Mutating a minibinder against a DUF4412 domain-containing protein

The target was a DUF4412 domain-containing protein from the Bacteroidota/Chlorobiota group.

Target sequence: MKKLKLVVFALLFSLTFLSCSKQENPTDKPGAEDKTEESKTEISGEVKSFQVQYKITGGIMEGESTQIVQGSDFKSTVSFKVAGQSFETVTFSSGDSVYMMMDMGYAKQNVVMGLKEFKGESSDDPTKMDIAGLQEELKKHKKLGTETIIGKLCQIYDIGGGTLMSVYDDQIPLKIQNKEMTLVATAFEINPELPKDTFTPPADVVFKSVKSMIDIND

Starting binder sequence: MSRSEVLEFFFRQAREVRERIPDMTEEEKRALYRFFLMSRGPPIPGTLSYLGLDDEELRRLFDEFERR

In silico complex, binder last:
Amino acid sequence: MKKLKLVVFALLFSLTFLSCSKQENPTDKPGAEDKTEESKTEISGEVKSFQVQYKITGGIMEGESTQIVQGSDFKSTVSFKVAGQSFETVTFSSGDSVYMMMDMGYAKQNVVMGLKEFKGESSDDPTKMDIAGLQEELKKHKKLGTETIIGKLCQIYDIGGGTLMSVYDDQIPLKIQNKEMTLVATAFEINPELPKDTFTPPADVVFKSVKSMIDIND
Amino acid sequence: MSRSEVLEFFFRQAREVRERIPDMTEEEKRALYRFFLMSRGPPIPGTLSYLGLDDEELRRLFDEFERR
């Protein structure tokens, strides 16, 4: 048999990369920023994590959400009311899994699924669920203008599907809005101190695999 | 598909809620389903793909689920 070695291929070829990035450390002239415009210089350190509190309004639903991003981990708490009924959901990633604790008043459901299934995409790169991944994704979307939310100047993006997202410093979403509902930040914190168990499933809770609850795949 | 299987799970959760709330209009039902889909996590990549889903594909999936 033949034709097995084509896959790899020669690549002795080398690194034409050495032409080197041209960083211009320009000796700027007036960079001395007489006054720091709030939209650019307010985030001067590295953003490793953030926490945002949102108010949810619109349609038949009202509620609140606290959303945390740290590295590639996330945690979302949503508390809402629909037609007089209250619901609470906590969703968080831990390793290659996503845990959901849903309290519907009449019942509680604690489930777990794979992070890959949760994302629902053909890509399974976890690094895309972080702030840098958000910045890359936002470059693909149309900018519509700006607005100020809780004193922060945000860039508005059309992310498709009739949904707009307003992002502070291309790192922290402070508003998400579509025809059915609006999430608007009421507070946020950069690099918050998070409890050590923020992304750890509670040891005394039994989580049921989503696959075992529904014959979804197989 | 993996995406349609995840959507089906969330639609089932939303339907359980809907069945306990009397007299919802069709518009209200759709809003509830979209809320369950959109409220899964923070608006970062991975969850952002659900926020920006093509409306035509979403409608097709909703219609398919409702027929079951």

All structures and effects on binding here were computed by a model, not measured.

The first variant combined M24K and P45V. The binder's Met24 had grazed target Ile60, while its loop residue Pro45 rested on target Gly133 and Leu134. In this model, the pair appeared to leave the binder far worse at binding, so the starting design remained the reference, our best so far. The variant could not be placed reliably on the target. Losing proline's rigidity may have unsettled the loop, but either mutation could have been responsible.

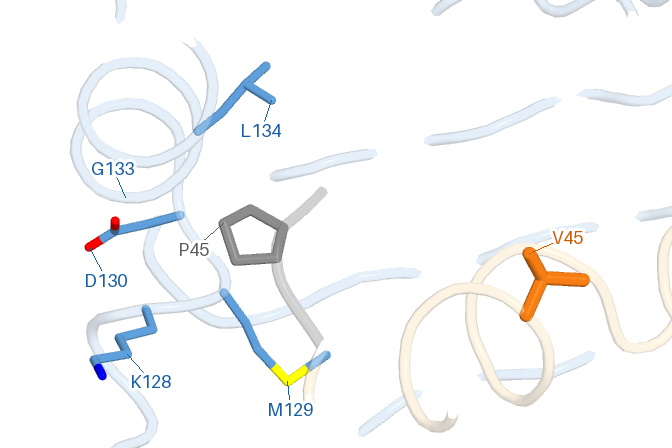
P45V overlaid on the starting pose near target Gly133 and Leu134, with the old side chain gray, the new one orange and target residues blue. Throughout, dashed lines are the polar contacts of just the one model drawn; some don't hold up in repeat predictions, and the text doesn't count them.

Next came F36Y, in the binder's second helix, where Phe36 lay against target Phe80. Of the reference and this variant, neither was the better predicted binder, and the reference stayed. Tyr36 made no lasting target contact, suggesting that this ring pairing was dispensable.

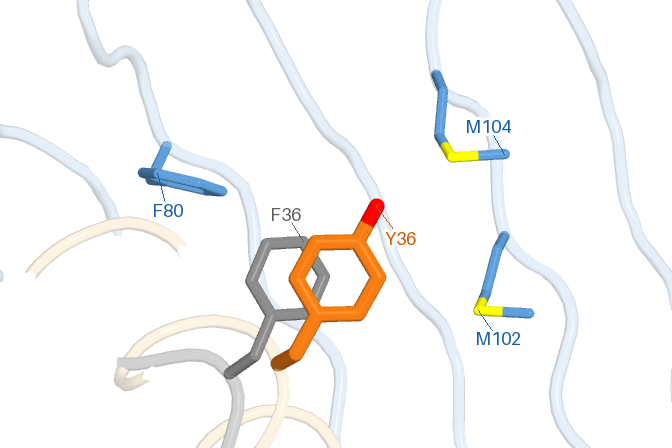
F36Y beside target Phe80, Met102 and Met104.

F9Y added a hydroxyl to a first-helix ring that touched target Val111, Met113 and Val210. There was reason to expect neither stronger nor weaker binding, so Phe9 was retained. The tyrosine kept both valines and exchanged Met113 for a hydrogen bond to target Gln109, perhaps an even trade.

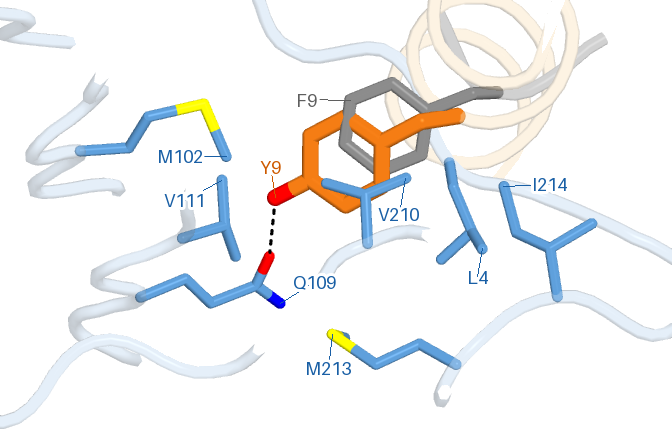
F9Y among target Gln109, Val111 and Val210.

One turn along, R12A shortened an arginine that leaned on target Ile214. Predicted binding came out about equal to the reference, which stood. Ala12 had no steady partner, while binder Asp54 picked up target Gly161. The arginine's contact probably contributed little.

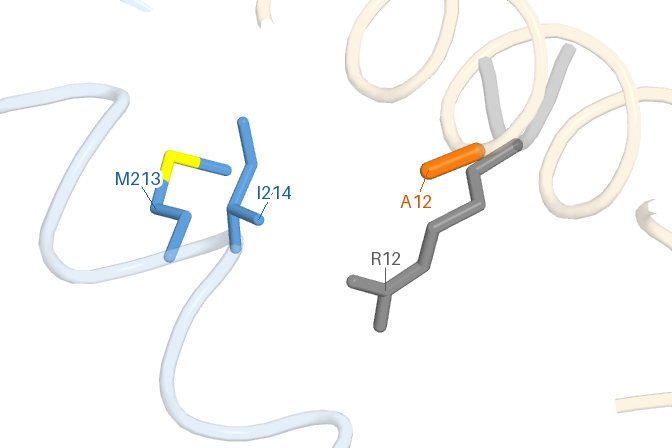
R12A next to target Met213 and Ile214.

E16K reversed the charge of a first-helix residue that skimmed target Met104, Tyr106 and Gln109. Carrying it, the binder formed a modelled interaction that matched that of the reference, and it was not adopted. Lys16 only brushed target Tyr106, Gln109 and Asp218, presumably too lightly to matter.

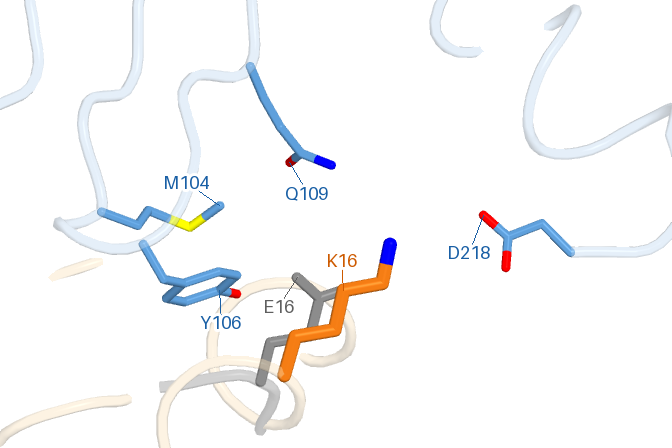
E16K with target Tyr106, Gln109 and Asp218.

In the third helix, Y50Q replaced a ring in marginal contact with target Phe118 and Gly120. The mutation left predicted affinity about the same and was set aside. Gln50 found no regular partner, though binder Glu5 gained a salt bridge to target Lys211. The ring seemed unimportant to the interface.

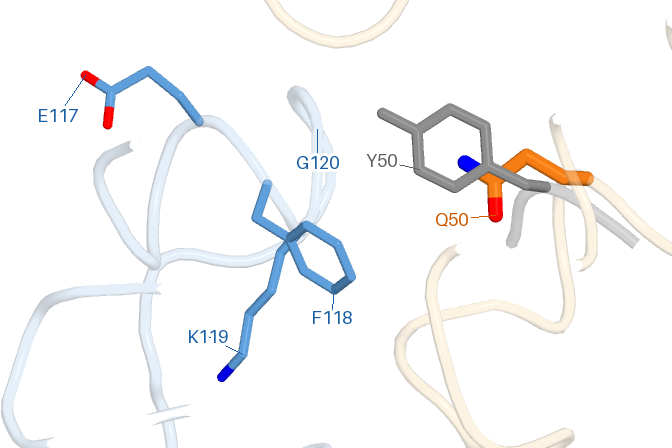
Y50Q near target Phe118 and Gly120.

In the same helix, G52A added a methyl group where glycine hardly reached target Ile159, Gly160 and Gly161. In the model, this appeared to make a better binder, and the variant became the reference. Ala52 settled against Gly160 and formed a backbone-to-backbone hydrogen bond with Gly161. Alanine favors helices more than glycine does, so it may have steadied this segment while filling a small gap.

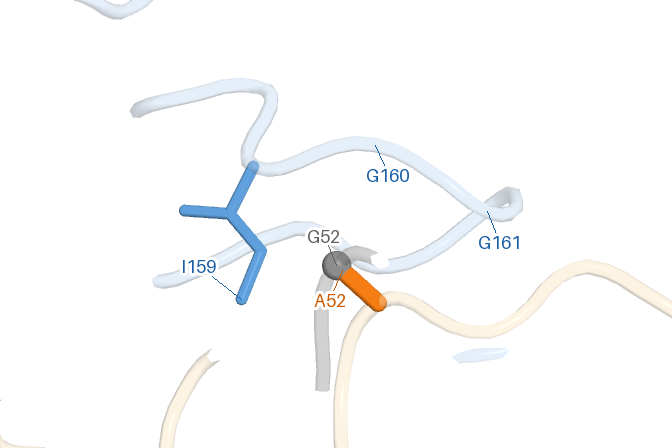
G52A alongside target Ile159, Gly160 and Gly161.

Q13E and T47A were then made together. Binder Gln13 touched target Met102 and Met104 and hydrogen-bonded to Gln109, while Thr47, in a binder loop, met target Phe118. Neither variant nor reference emerged as the better predicted binder, so both mutations were dropped. Glu13 kept only Met102, and Ala47 had no stable contact. Gains elsewhere, including a hydrogen bond from binder Arg40 to target Thr91, may have compensated.

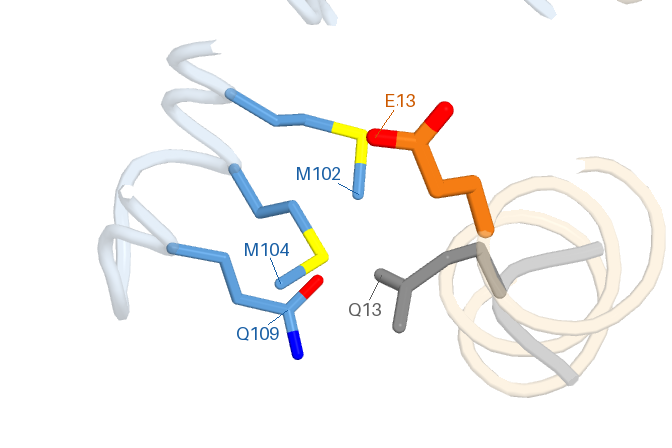
Q13E facing target Met102, Met104 and Gln109.

R12E revisited binder Arg12, which by now only grazed target Met213, Ile214 and Asn217. There was reason to expect stronger binding, and R12E joined G52A in the reference. Yet Glu12 held no steady target contact, and Ala52 lost its backbone hydrogen bond, so the contacts did not explain the gain. Since alanine here had made no difference earlier, the negative charge may have mattered more than removing arginine.

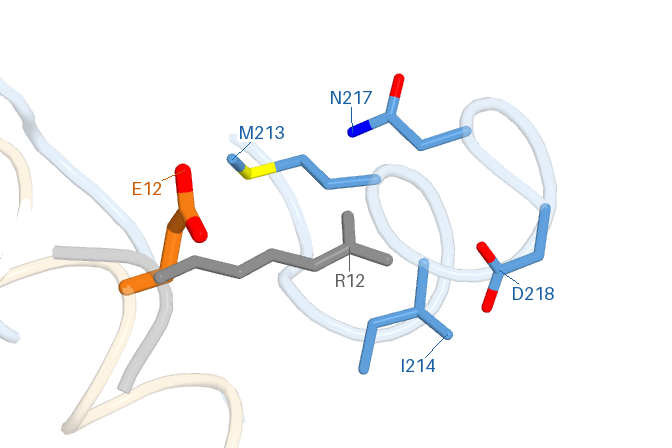
R12E near target Met213, Ile214, Asn217 and Asp218.

I44N put an amide in the binder loop where isoleucine nestled against target Val69 and Met129. Computed binding came out far weaker than for the reference, so Ile44 stayed. Asn44 retained only Met129, and the binder shifted on the target. A polar group was probably a poor match for this greasy patch, where it would shed water without finding hydrogen-bond partners.

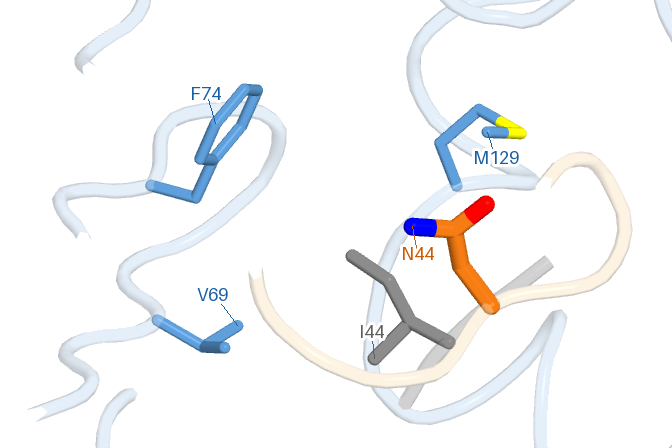
I44N among target Val69, Phe74 and Met129.

F35R and R40L both changed the second helix. Binder Phe35 sat among target Ile56, Met61, Val78, Phe80 and Met181, and binder Arg40 lay on target Phe118. Carrying both, the binder formed a weaker predicted interaction than the reference did, and the pair was discarded. Arg35 kept the two methionines and hydrogen-bonded to the target backbone at Gly58 and Glu180, while Leu40 made only glancing contacts. Putting a charge in a hydrophobic pocket was a plausible cost, though neither mutation was tested alone.

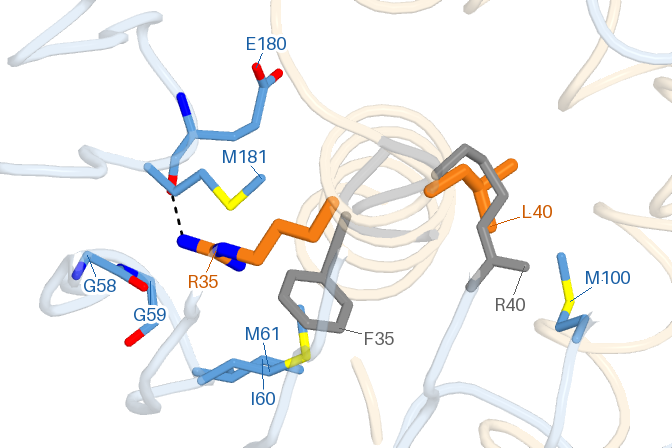
F35R and R40L with target Gly58, Met61, Met100, Glu180 and Met181.

I21Y and P22F placed two aromatic rings in the loop after the first helix. Ile21 had touched target Val82 and Ala83, whereas Pro22 had no consistent partner. The mutations severely compromised predicted affinity and were not kept. Tyr21 moved to target Gln85 and Phe87, hydrogen-bonding to the former, and Phe22 stayed unengaged. Binder Arg20 lost its backbone hydrogen bond to Gln85. Either the added bulk or the missing proline might have distorted the loop.

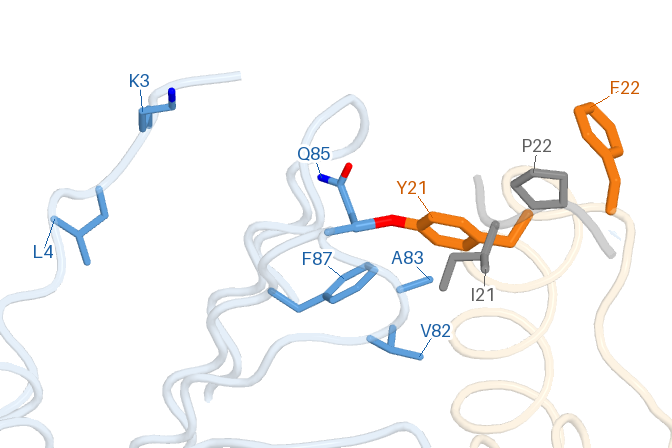
I21Y and P22F near target Val82, Ala83, Gln85 and Phe87.

V17E and R20K came next, in the first helix. Val17 contacted target Phe87 and Met104, while Arg20 lay along target Tyr106 and hydrogen-bonded to it and, through the backbone, to Gln85. In the model, the pair appeared to leave the binder worse at binding, and the reference stood. Glu17 kept valine's neighbors and hydrogen-bonded to Tyr106, while Lys20 still touched Tyr106 but made neither of arginine's bonds. Those losses, or a charge beside nonpolar residues, could have been the cause.

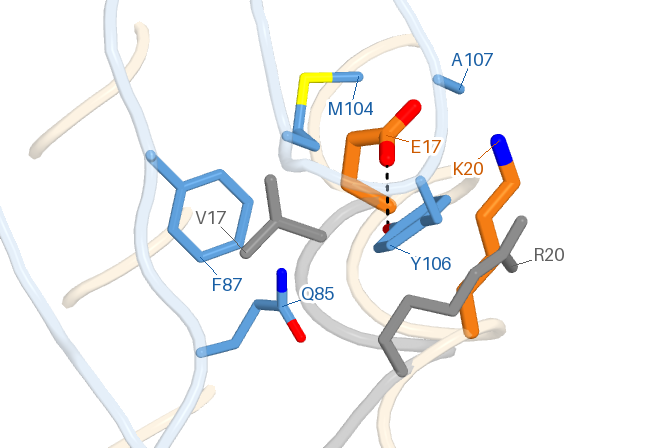
V17E and R20K beside target Gln85, Phe87, Met104 and Tyr106.

M38A trimmed a second-helix methionine that reached target Asn178 and Met181. Of the two designs, the better predicted binder was the reference, so Met38 remained. Ala38 kept only Met181, which suggested that the long, flexible side chain had filled useful space.

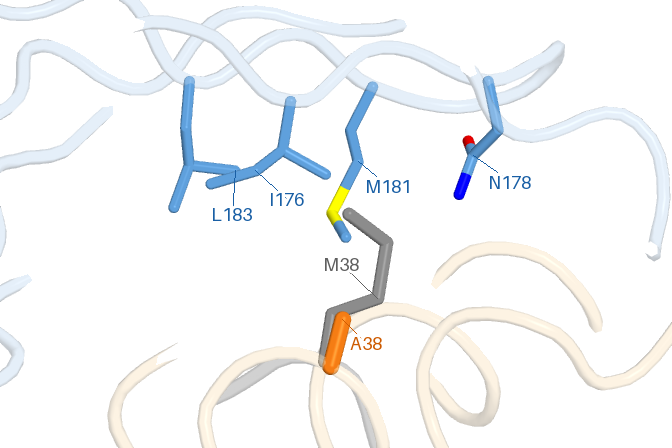
M38A facing target Ile176, Asn178, Met181 and Leu183.

E16R was paired with I21N. Binder Glu16 lightly touched target Met102, Met104, Tyr106 and Gln109, and binder Ile21 still rested on target Val82 and Ala83. There was reason to expect stronger binding, and both mutations entered the reference. Asn21 hydrogen-bonded to target Gln85, while Arg16 remained peripheral. The binder also shifted, bringing its Glu5, Val6 and Phe9 onto target Glu117, Phe118 and Met102, respectively, as its Met1 lost contacts. The new bond or the reseated first helix may have helped, but neither mutation could be credited alone.

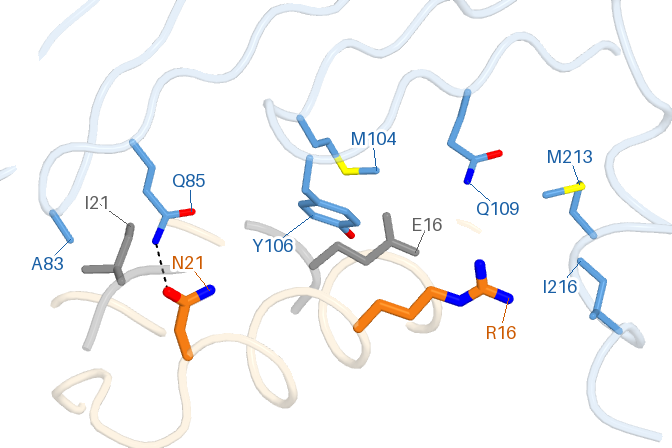
E16R and I21N with target Ala83, Gln85, Tyr106 and Gln109.

Q13R lengthened a first-helix side chain that now sat against target Met104. Predicted binding came out far weaker than for the reference, and Gln13 was kept. Arg13 held Met104 and added a hydrogen bond to target Gln109, but binder Glu5, Val6 and Phe9 each lost a contact. Because glutamate had been tolerated here alongside T47A, arginine's size or positive charge may have disturbed the helix's fit.

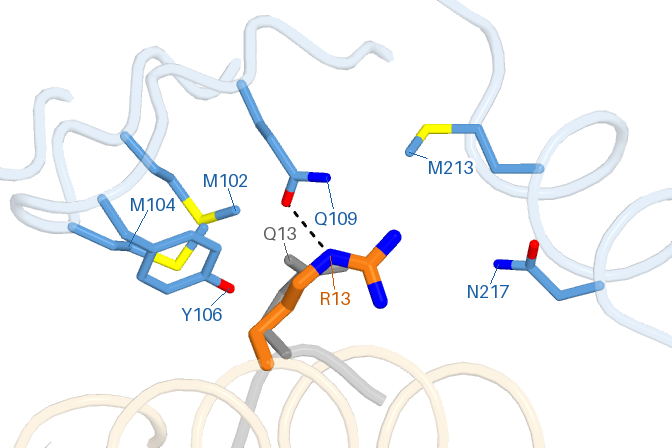
Q13R among target Met102, Met104, Tyr106 and Gln109.

P43G removed a loop proline that fitted against target Gln67, Pro173 and Ile176. Carrying it, the binder formed a far weaker modelled interaction than the reference did, so the proline stayed. Gly43 scarcely reached target Gln67, Val69 and Pro173. Glycine probably gave up both the ring's nonpolar surface and its restraint on the loop.

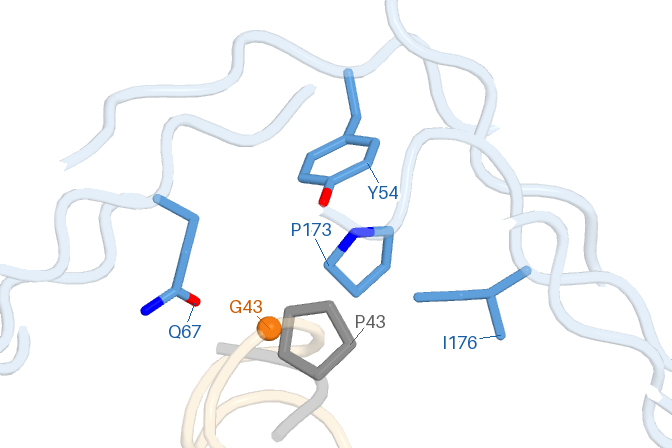
P43G near target Tyr54, Gln67, Pro173 and Ile176.

The best design overall thus carried R12E, E16R, I21N and G52A. It was predicted to bind far better than the start, with a confidently modelled interface.

Final binder sequence: MSRSEVLEFFFEQARRVRERNPDMTEEEKRALYRFFLMSRGPPIPGTLSYLALDDEELRRLFDEFERR

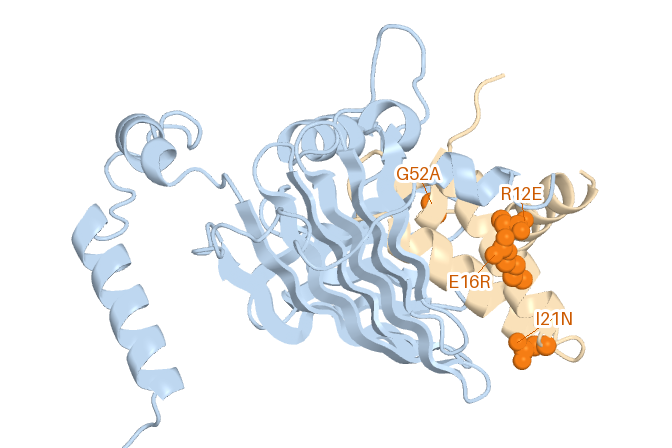
The final complex, with the target pale blue, the binder pale orange and side chains that differ from the start as orange spheres.

So what did this target want from a binder? The predictions favored a largely nonpolar interface. In the binder's loop, that meant a rigid Pro43 and a hydrophobic Ile44, and possibly Pro45. In the second helix, it meant a long side chain at Met38 and probably an aromatic one at Phe35. The first helix laid Val6, Phe9 and Phe10 on a methionine-rich target surface, with tyrosine tolerated at position 9.

Around that core, the predictions favored alanine over glycine at binder position 52, glutamate at 12, and Arg16 together with Asn21. They argued against arginine at 13, alanine at 38, glycine at 43 and asparagine at 44. They also disfavored, as pairs, M24K with P45V, F35R with R40L, V17E with R20K, and aromatic rings at 21 and 22. A new hydrogen bond was, by itself, a poor guide to predicted binding, and had to be weighed against the packing lost around it.